# Fitting a helical minibinder to a terminase small subunit

An arginine stands out on one helix of the target, the terminase small subunit from Alphaproteobacteria. With an isoleucine one turn away on either side, it offers both a charged tip and a long hydrocarbon stem.

Target sequence: MQVRRKMIGGQECYEIVEAFHHRGKVEYRSVVPLGTDPDPEESLRKHQESLIDVTRALIRLQPLQDADPAIRRKCDTLASRLKDEQERIGLLIDAIERLDDADAGGDAAQPENEETPEAEKP

Starting 86-residue minibinder: NRSSSRRRRLRLARIMVPEVSFLARLFRSRSSPEEKREAKKEARRFLREKMPDEPDLERLFESFLDTMITVENGERFLDELARLAQ

Backbone model:
Amino acid sequence: MQVRRKMIGGQECYEIVEAFHHRGKVEYRSVVPLGTDPDPEESLRKHQESLIDVTRALIRLQPLQDADPAIRRKCDTLASRLKDEQERIGLLIDAIERLDDADAGGDAAQPENEETPEAEKP
Amino acid sequence: NRSSSRRRRLRLARIMVPEVSFLARLFRSRSSPEEKREAKKEARRFLREKMPDEPDLERLFESFLDTMITVENGERFLDELARLAQ
């Protein structure tokens, strides 16, 4: 897994992608967008802050929503944003953990299919 | 160190999402006292299952559950949760 840059509407945006094998070639698929933040942890922090802000607004407004249709409509919007933030945070956490596993070499490299000049294991 | 701090932040972030959803549900105007009591029981079950390695967060959550559930206490819980997630 790796962070990839792309242009969307003339703006630099970033995403986490993963490689997969399909019919003997390496292809890439998008795992989670990062927006304009190249650092996945910073993107996560920003979405966590947004989650808290949306929840604070809901705590303040939900007790009032039965009395005011405008407040009810705002609460509906905030609830939708809350769900979107929850999903995004979950994807970011999973992707960051997978990035950490790849960096740590969490799998044992199994090069039996390829010759390595220094790998003469007894 | 960076690796240990990152793992802790990721674990806290994973726990944070259900907790803030729980708070949003508690503050709906149509929630009855029975529904609030049921939500407290579910929160305590969640604490026992998901946060055995987070004593500061467990302490924060239990303190909140032991107080009156008010907007002010809910906001204080969110402020402290945000601080712990840094």

All structures and outcomes here are computed, not measured, and may be mistaken.

That arginine, Arg56, faces binder helix 4, while binder helix 1 crosses a hydrophobic stretch of the target bordered by acidic residues. Each design is made from, and compared with, the best design so far.

## The middle and end of helix 1

With Met16→Ile + Phe27→Gln + Ser29→Thr, the design ranks far worse. Originally, binder Met16 rests against target Gln48 and Ile52, Phe27 covers target Ile59, and Ser29 meets target Pro63 and hydrogen-bonds to Asp66. The variant cannot be placed reliably, and no single replacement can be blamed.

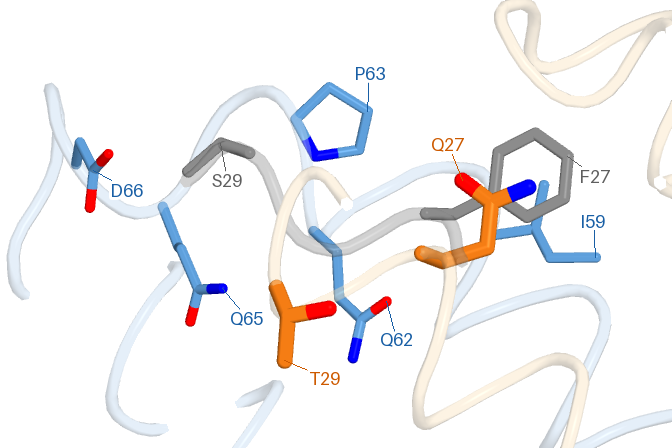
Phe27→Gln and Ser29→Thr near target Ile59, Pro63 and Asp66, with old side chains gray, new ones orange and target residues blue. The close-ups each come from a single predicted structure, whose polar contacts are dashed; a bond that most other predictions lack is treated as absent in the text.

Val17→Lys makes predicted affinity fall sharply. The valine nestles against target Gln86 and Ile89, whereas lysine yields no dependable complex. Burying a long, charged side chain here is probably too costly.

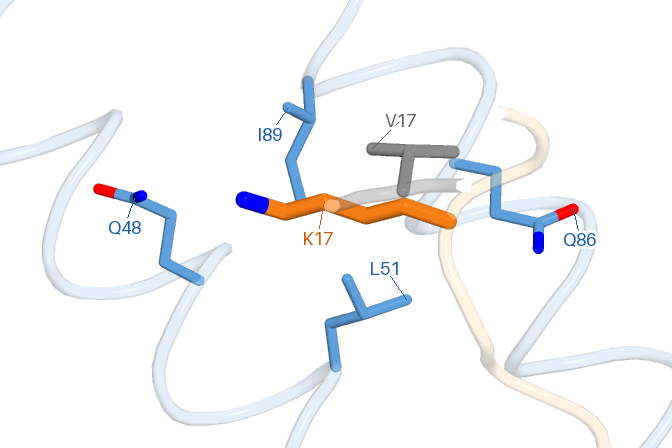
Val17→Lys, overlaid on the earlier pose, with target Gln86 and Ile89.

## The target's arginine pair

Ser3→Arg + Lys36→Arg + Glu75→Asp ranks better, and all three are carried forward. Binder Arg3 now grazes target Ala104, and position 36 still has no stable contact. Asp75 keeps the glutamate's salt bridges to target Arg56 and Arg60 without lying against them. A shorter side chain may fit more comfortably, but its contribution is not isolated.

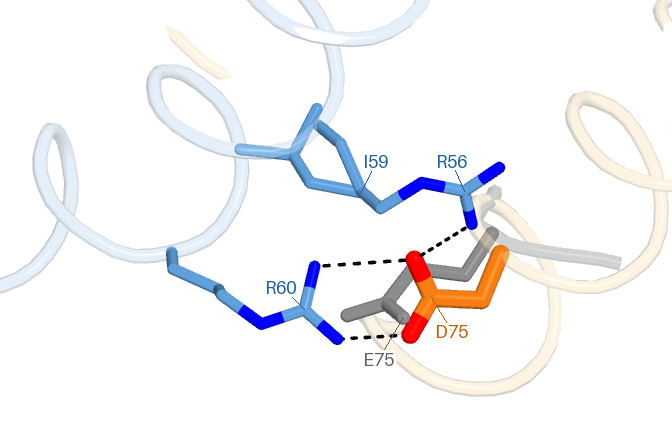
Glu75→Asp with target Arg56, Ile59 and Arg60.

## Around target Gln48

After Met16→Leu, the modelled interaction gets weaker. Both side chains touch target Gln48, Leu51 and Ile52, but binder Val71 loses contact with target Ile59. Branched leucine may adapt less easily than flexible methionine, nudging the binder.

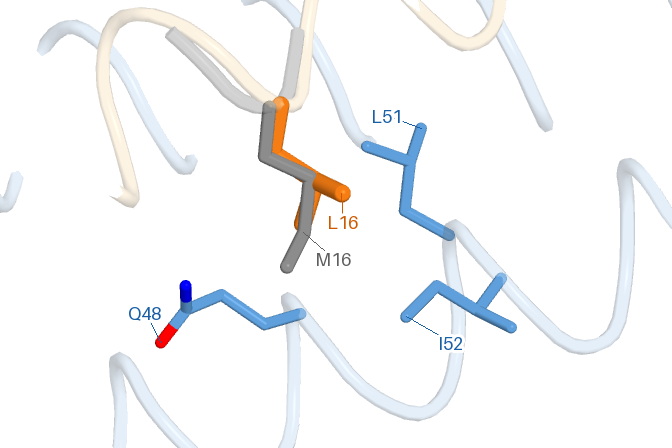
Met16→Leu with target Gln48, Leu51 and Ile52.

Met16→Lys + Ser21→Leu + Arg28→His is predicted to be very harmful, and no reliable arrangement emerges. Lysine brings charge to methionine's largely nonpolar patch, leucine cannot reproduce the serine's hydrogen bond to target Gln86, and histidine replaces an arginine that only brushes target Gln62. The first two look more disruptive, though the effects cannot be separated.

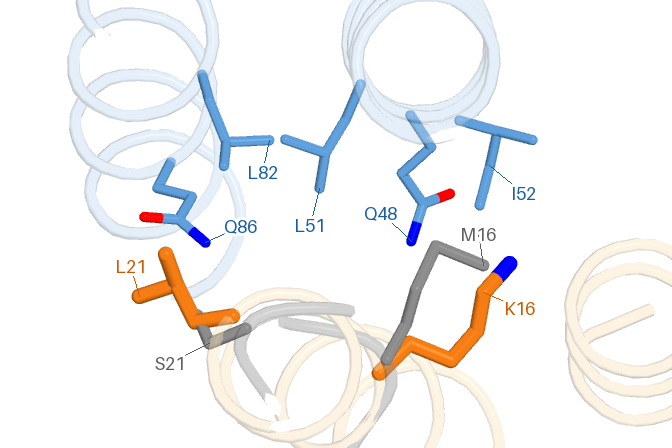
Met16→Lys and Ser21→Leu with target Gln48, Leu51, Ile52 and Gln86.

Met16→Thr ranks far worse, leaving the binder's placement uncertain. Short, polar and branched near the backbone, threonine probably cannot cover target Gln48, Leu51 and Ile52 as methionine does.

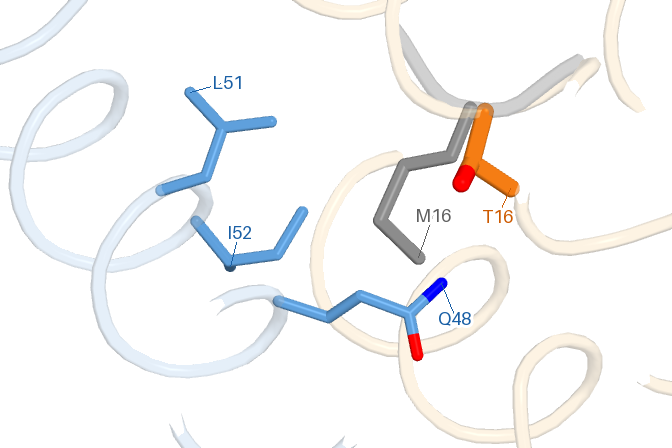
Met16→Thr beside target Gln48, Leu51 and Ile52.

With Ala85→Val, at the end of helix 4, predicted affinity rises and the replacement is kept. Alanine skims target Arg45 and Gln48, while valine skims only Gln48. These faint contacts do not explain the gain.

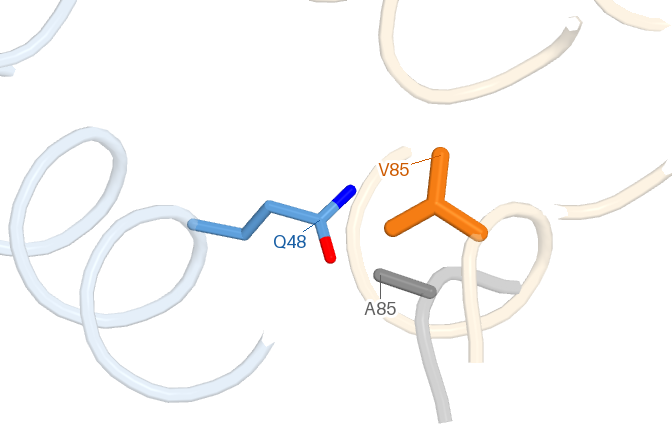
Ala85→Val near target Gln48.

## Around target Ile93

Leu10→Tyr makes the modelled interaction much weaker. In helix 1, the leucine lies against target Ile93, Ile96 and Glu97. Tyrosine retains these, reaches Leu44 and hydrogen-bonds to Glu41. However, binder Arg6, Ala13 and Met16 lose their packing against target Glu41, Ile93 and Ile52, respectively. The bulky ring seems to gain its contacts at its neighbours' expense.

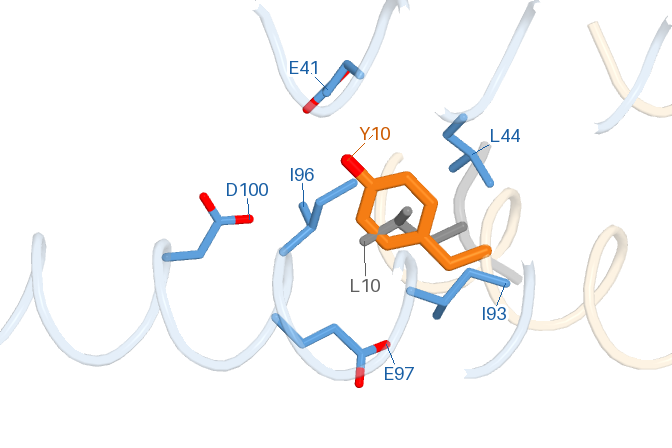
Leu10→Tyr among target Glu41, Leu44, Ile93, Ile96 and Glu97.

For Ala13→Met + Arg14→Gln + Val17→Leu, predicted affinity falls steeply, with no trustworthy pose. Beforehand, binder Ala13 and Arg14 both touch target Ile93, Arg14 forms salt bridges with target Asp94 and Glu97, and Val17 meets target Gln86 and Ile89. Crowding by larger side chains, loss of the charge, or both could be responsible.

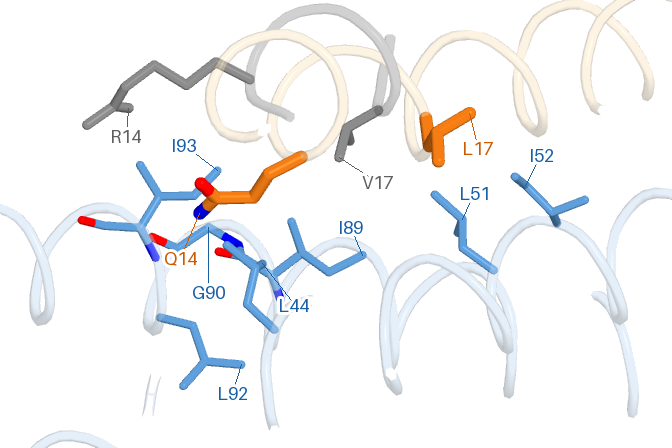
Arg14→Gln and Val17→Leu, overlaid on the earlier pose, with target Leu51, Ile89 and Ile93.

## Where helix 4 meets target Thr55

Leu78→Gly is predicted to be severely harmful. Leucine sits against target Ile52, Thr55 and Arg56, and without it the binder finds no convincing position. Glycine removes that nonpolar surface and may also loosen the helix.

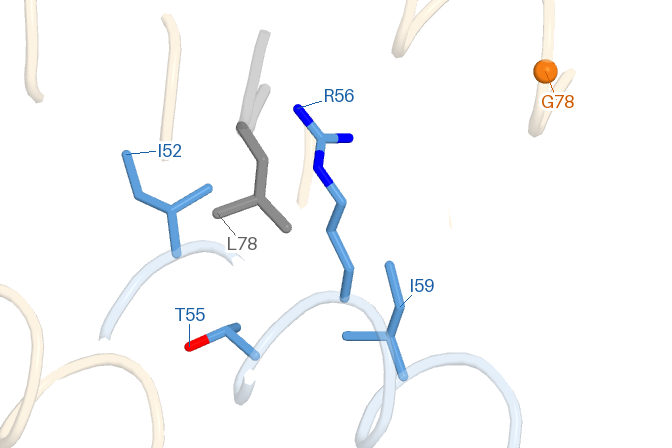
Leu78→Gly, overlaid on the earlier pose, with target Ile52, Thr55, Arg56 and Ile59.

The Leu78→Ile design ranks far worse too. Isoleucine keeps target Thr55 and Arg56 but trades Ile52 for Ile59. Binder Met16 also loses target Leu51, and binder Arg28 loses target Gln62. Since these side chains are isomers, shape appears to matter beyond hydrophobicity.

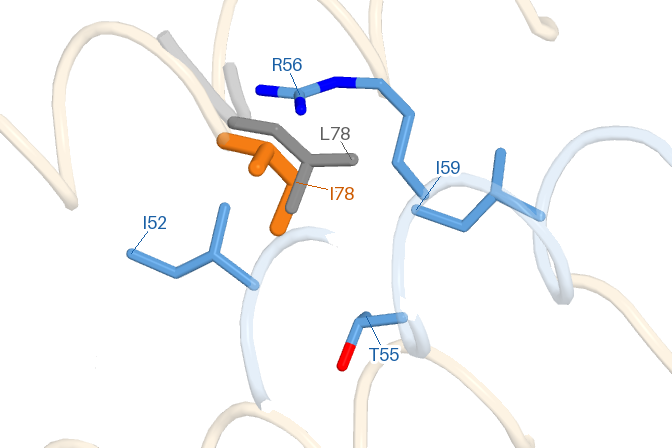
Leu78→Ile, with the old binder overlaid on the new pose, near target Ile52, Thr55, Arg56 and Ile59.

## The interface margins and the loop after helix 1

Glu19→Ala makes the modelled interaction stronger and joins the best design so far. Neither residue contacts the target consistently, so contacts offer no explanation. Alanine might stabilize helix 1 or remove an unfavorable charge.

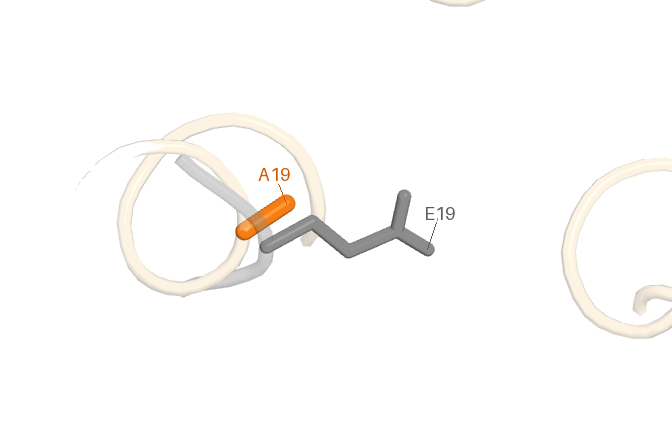
Glu19→Ala, with no target residue close enough to draw.

Met16→Leu + Ser29→Pro + Asn73→Thr leaves predicted affinity about unchanged and is not kept. Leucine retains methionine's partners, and position 73 stays off the interface. Ser29 by now lacks a stable contact, whereas proline lies against target Gln62, Pro63, Gln65 and Asp66. Binder Ala13 also gains target Leu44, and Asp75 adds packing and a backbone hydrogen bond with target Arg56. These gains may offset the cost that leucine shows alone.

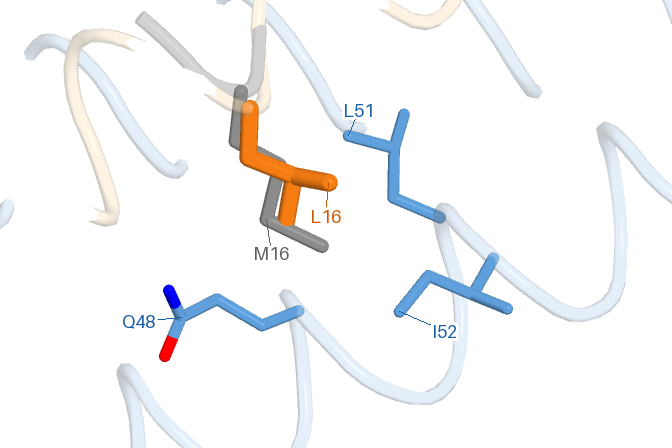
Met16→Leu facing target Gln48, Leu51 and Ile52.

Arg44→Lys is predicted to be harmless but brings no gain, so arginine stays. This helix 2 replacement preserves the charge, and neither side chain steadily engages the target.

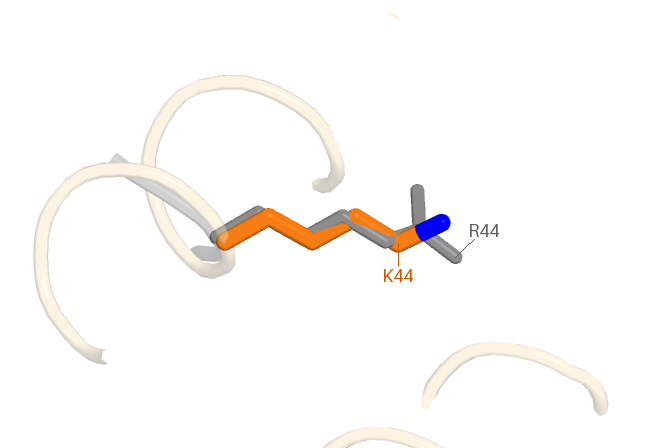
Arg44→Lys, with no target residue near enough to show.

With Ala24→Val, the design ranks about the same and is set aside. Alanine lightly touches target Gln62, while valine settles against target Leu58. The new hydrophobic contact may be offset by valine's poorer fit to helical backbones.

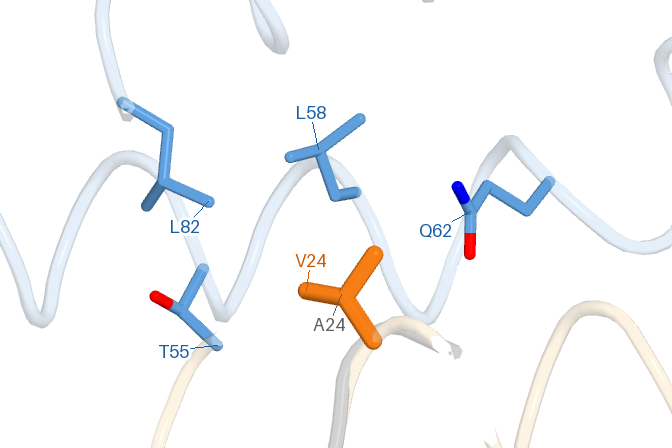
Ala24→Val with target Thr55, Leu58, Gln62 and Leu82.

Ser29→Pro + Arg37→Ala + Glu42→Asp hardly changes the modelled interaction and is not adopted. Proline again meets target Gln62, Pro63, Gln65 and Asp66, while the helix 2 positions have no lasting contact before or after. Extra loop contact brings no net benefit in this combination.

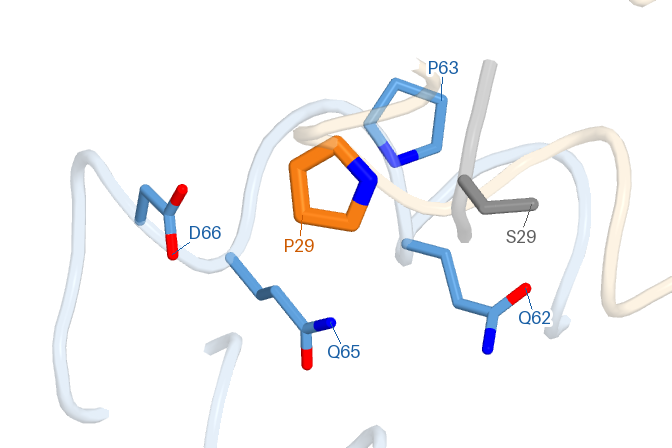
Ser29→Pro, with the old binder overlaid on the new pose, beside target Gln62, Pro63, Gln65 and Asp66.

## Target Ile59 and its neighbouring arginines

Phe27→Gln lowers predicted affinity. Like phenylalanine, glutamine touches target Ile59, and it adds a hydrogen bond to that residue's backbone. The bond apparently cannot make up for losing a broad nonpolar ring against the isoleucine.

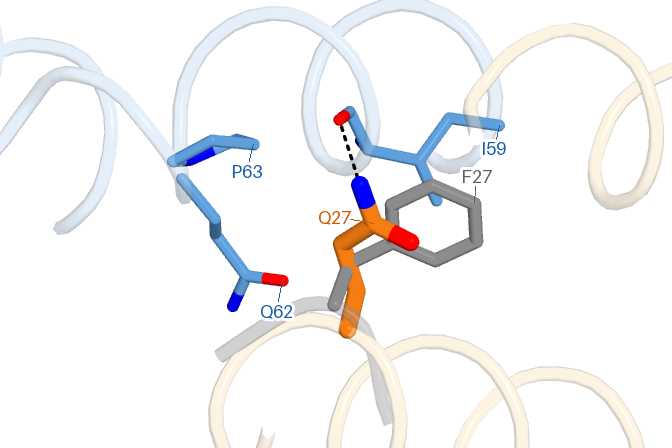
Phe27→Gln with target Ile59, Gln62 and Pro63.

Asp75→Asn ranks about level, and aspartate remains. Salt bridges to target Arg56 and Arg60 give way to a hydrogen bond with Arg56, while binder Arg30 gains contact with target Asp66. The negative charge therefore seems dispensable when a similarly sized polar group takes its place.

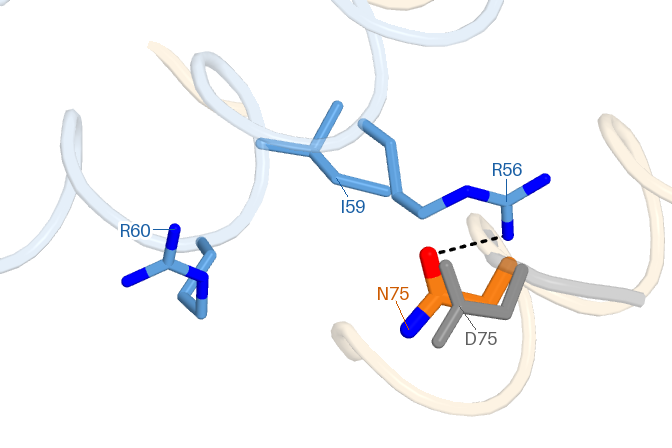
Asp75→Asn with target Arg56, Ile59 and Arg60.

## The whole interface

The best design overall carries Ser3→Arg + Glu19→Ala + Lys36→Arg + Glu75→Asp + Ala85→Val. It ranks far better than the start, and its interface is confidently predicted.

Final sequence: NRRSSRRRRLRLARIMVPAVSFLARLFRSRSSPEERREAKKEARRFLREKMPDEPDLERLFESFLDTMITVENGDRFLDELARLVQ

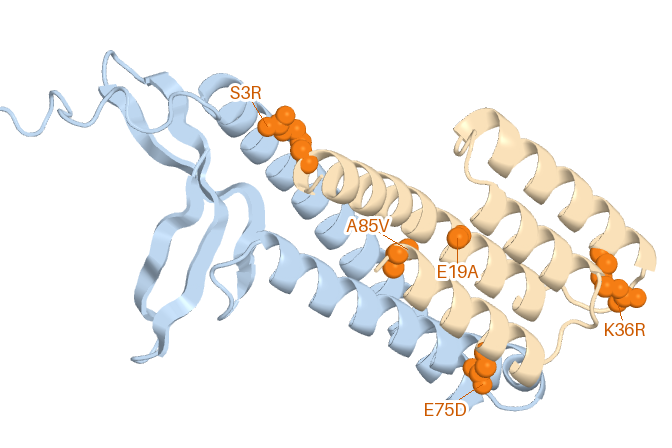
The final complex, with the target pale blue, the binder pale orange and side chains that differ from the start as orange spheres.

The predictions favor a closely fitted nonpolar centre. On the binder, that means Leu10 against target Ile93 and Ile96, flexible Met16 against Leu51 and Ile52, compact Val17 against Ile89, aromatic Phe27 against Ile59, and Leu78 against Ile52, Thr55 and Arg56.

Around that centre, binder Arg6, Arg9 and Arg14 pair with the target's acidic patch, Ser21 hydrogen-bonds to target Gln86, and Asp79 pairs with target Arg56, although none is tested alone. Binder position 75 accepts a short polar side chain, charged or neutral. The isolated gains, Ala19 and Val85, lie outside the main contacts.

The predictions disfavor charged or polar replacements in the centre, a bulky tyrosine at binder position 10, and glycine or altered branching at 78. An added hydrogen bond or contact is a poor bargain when it costs well-matched packing.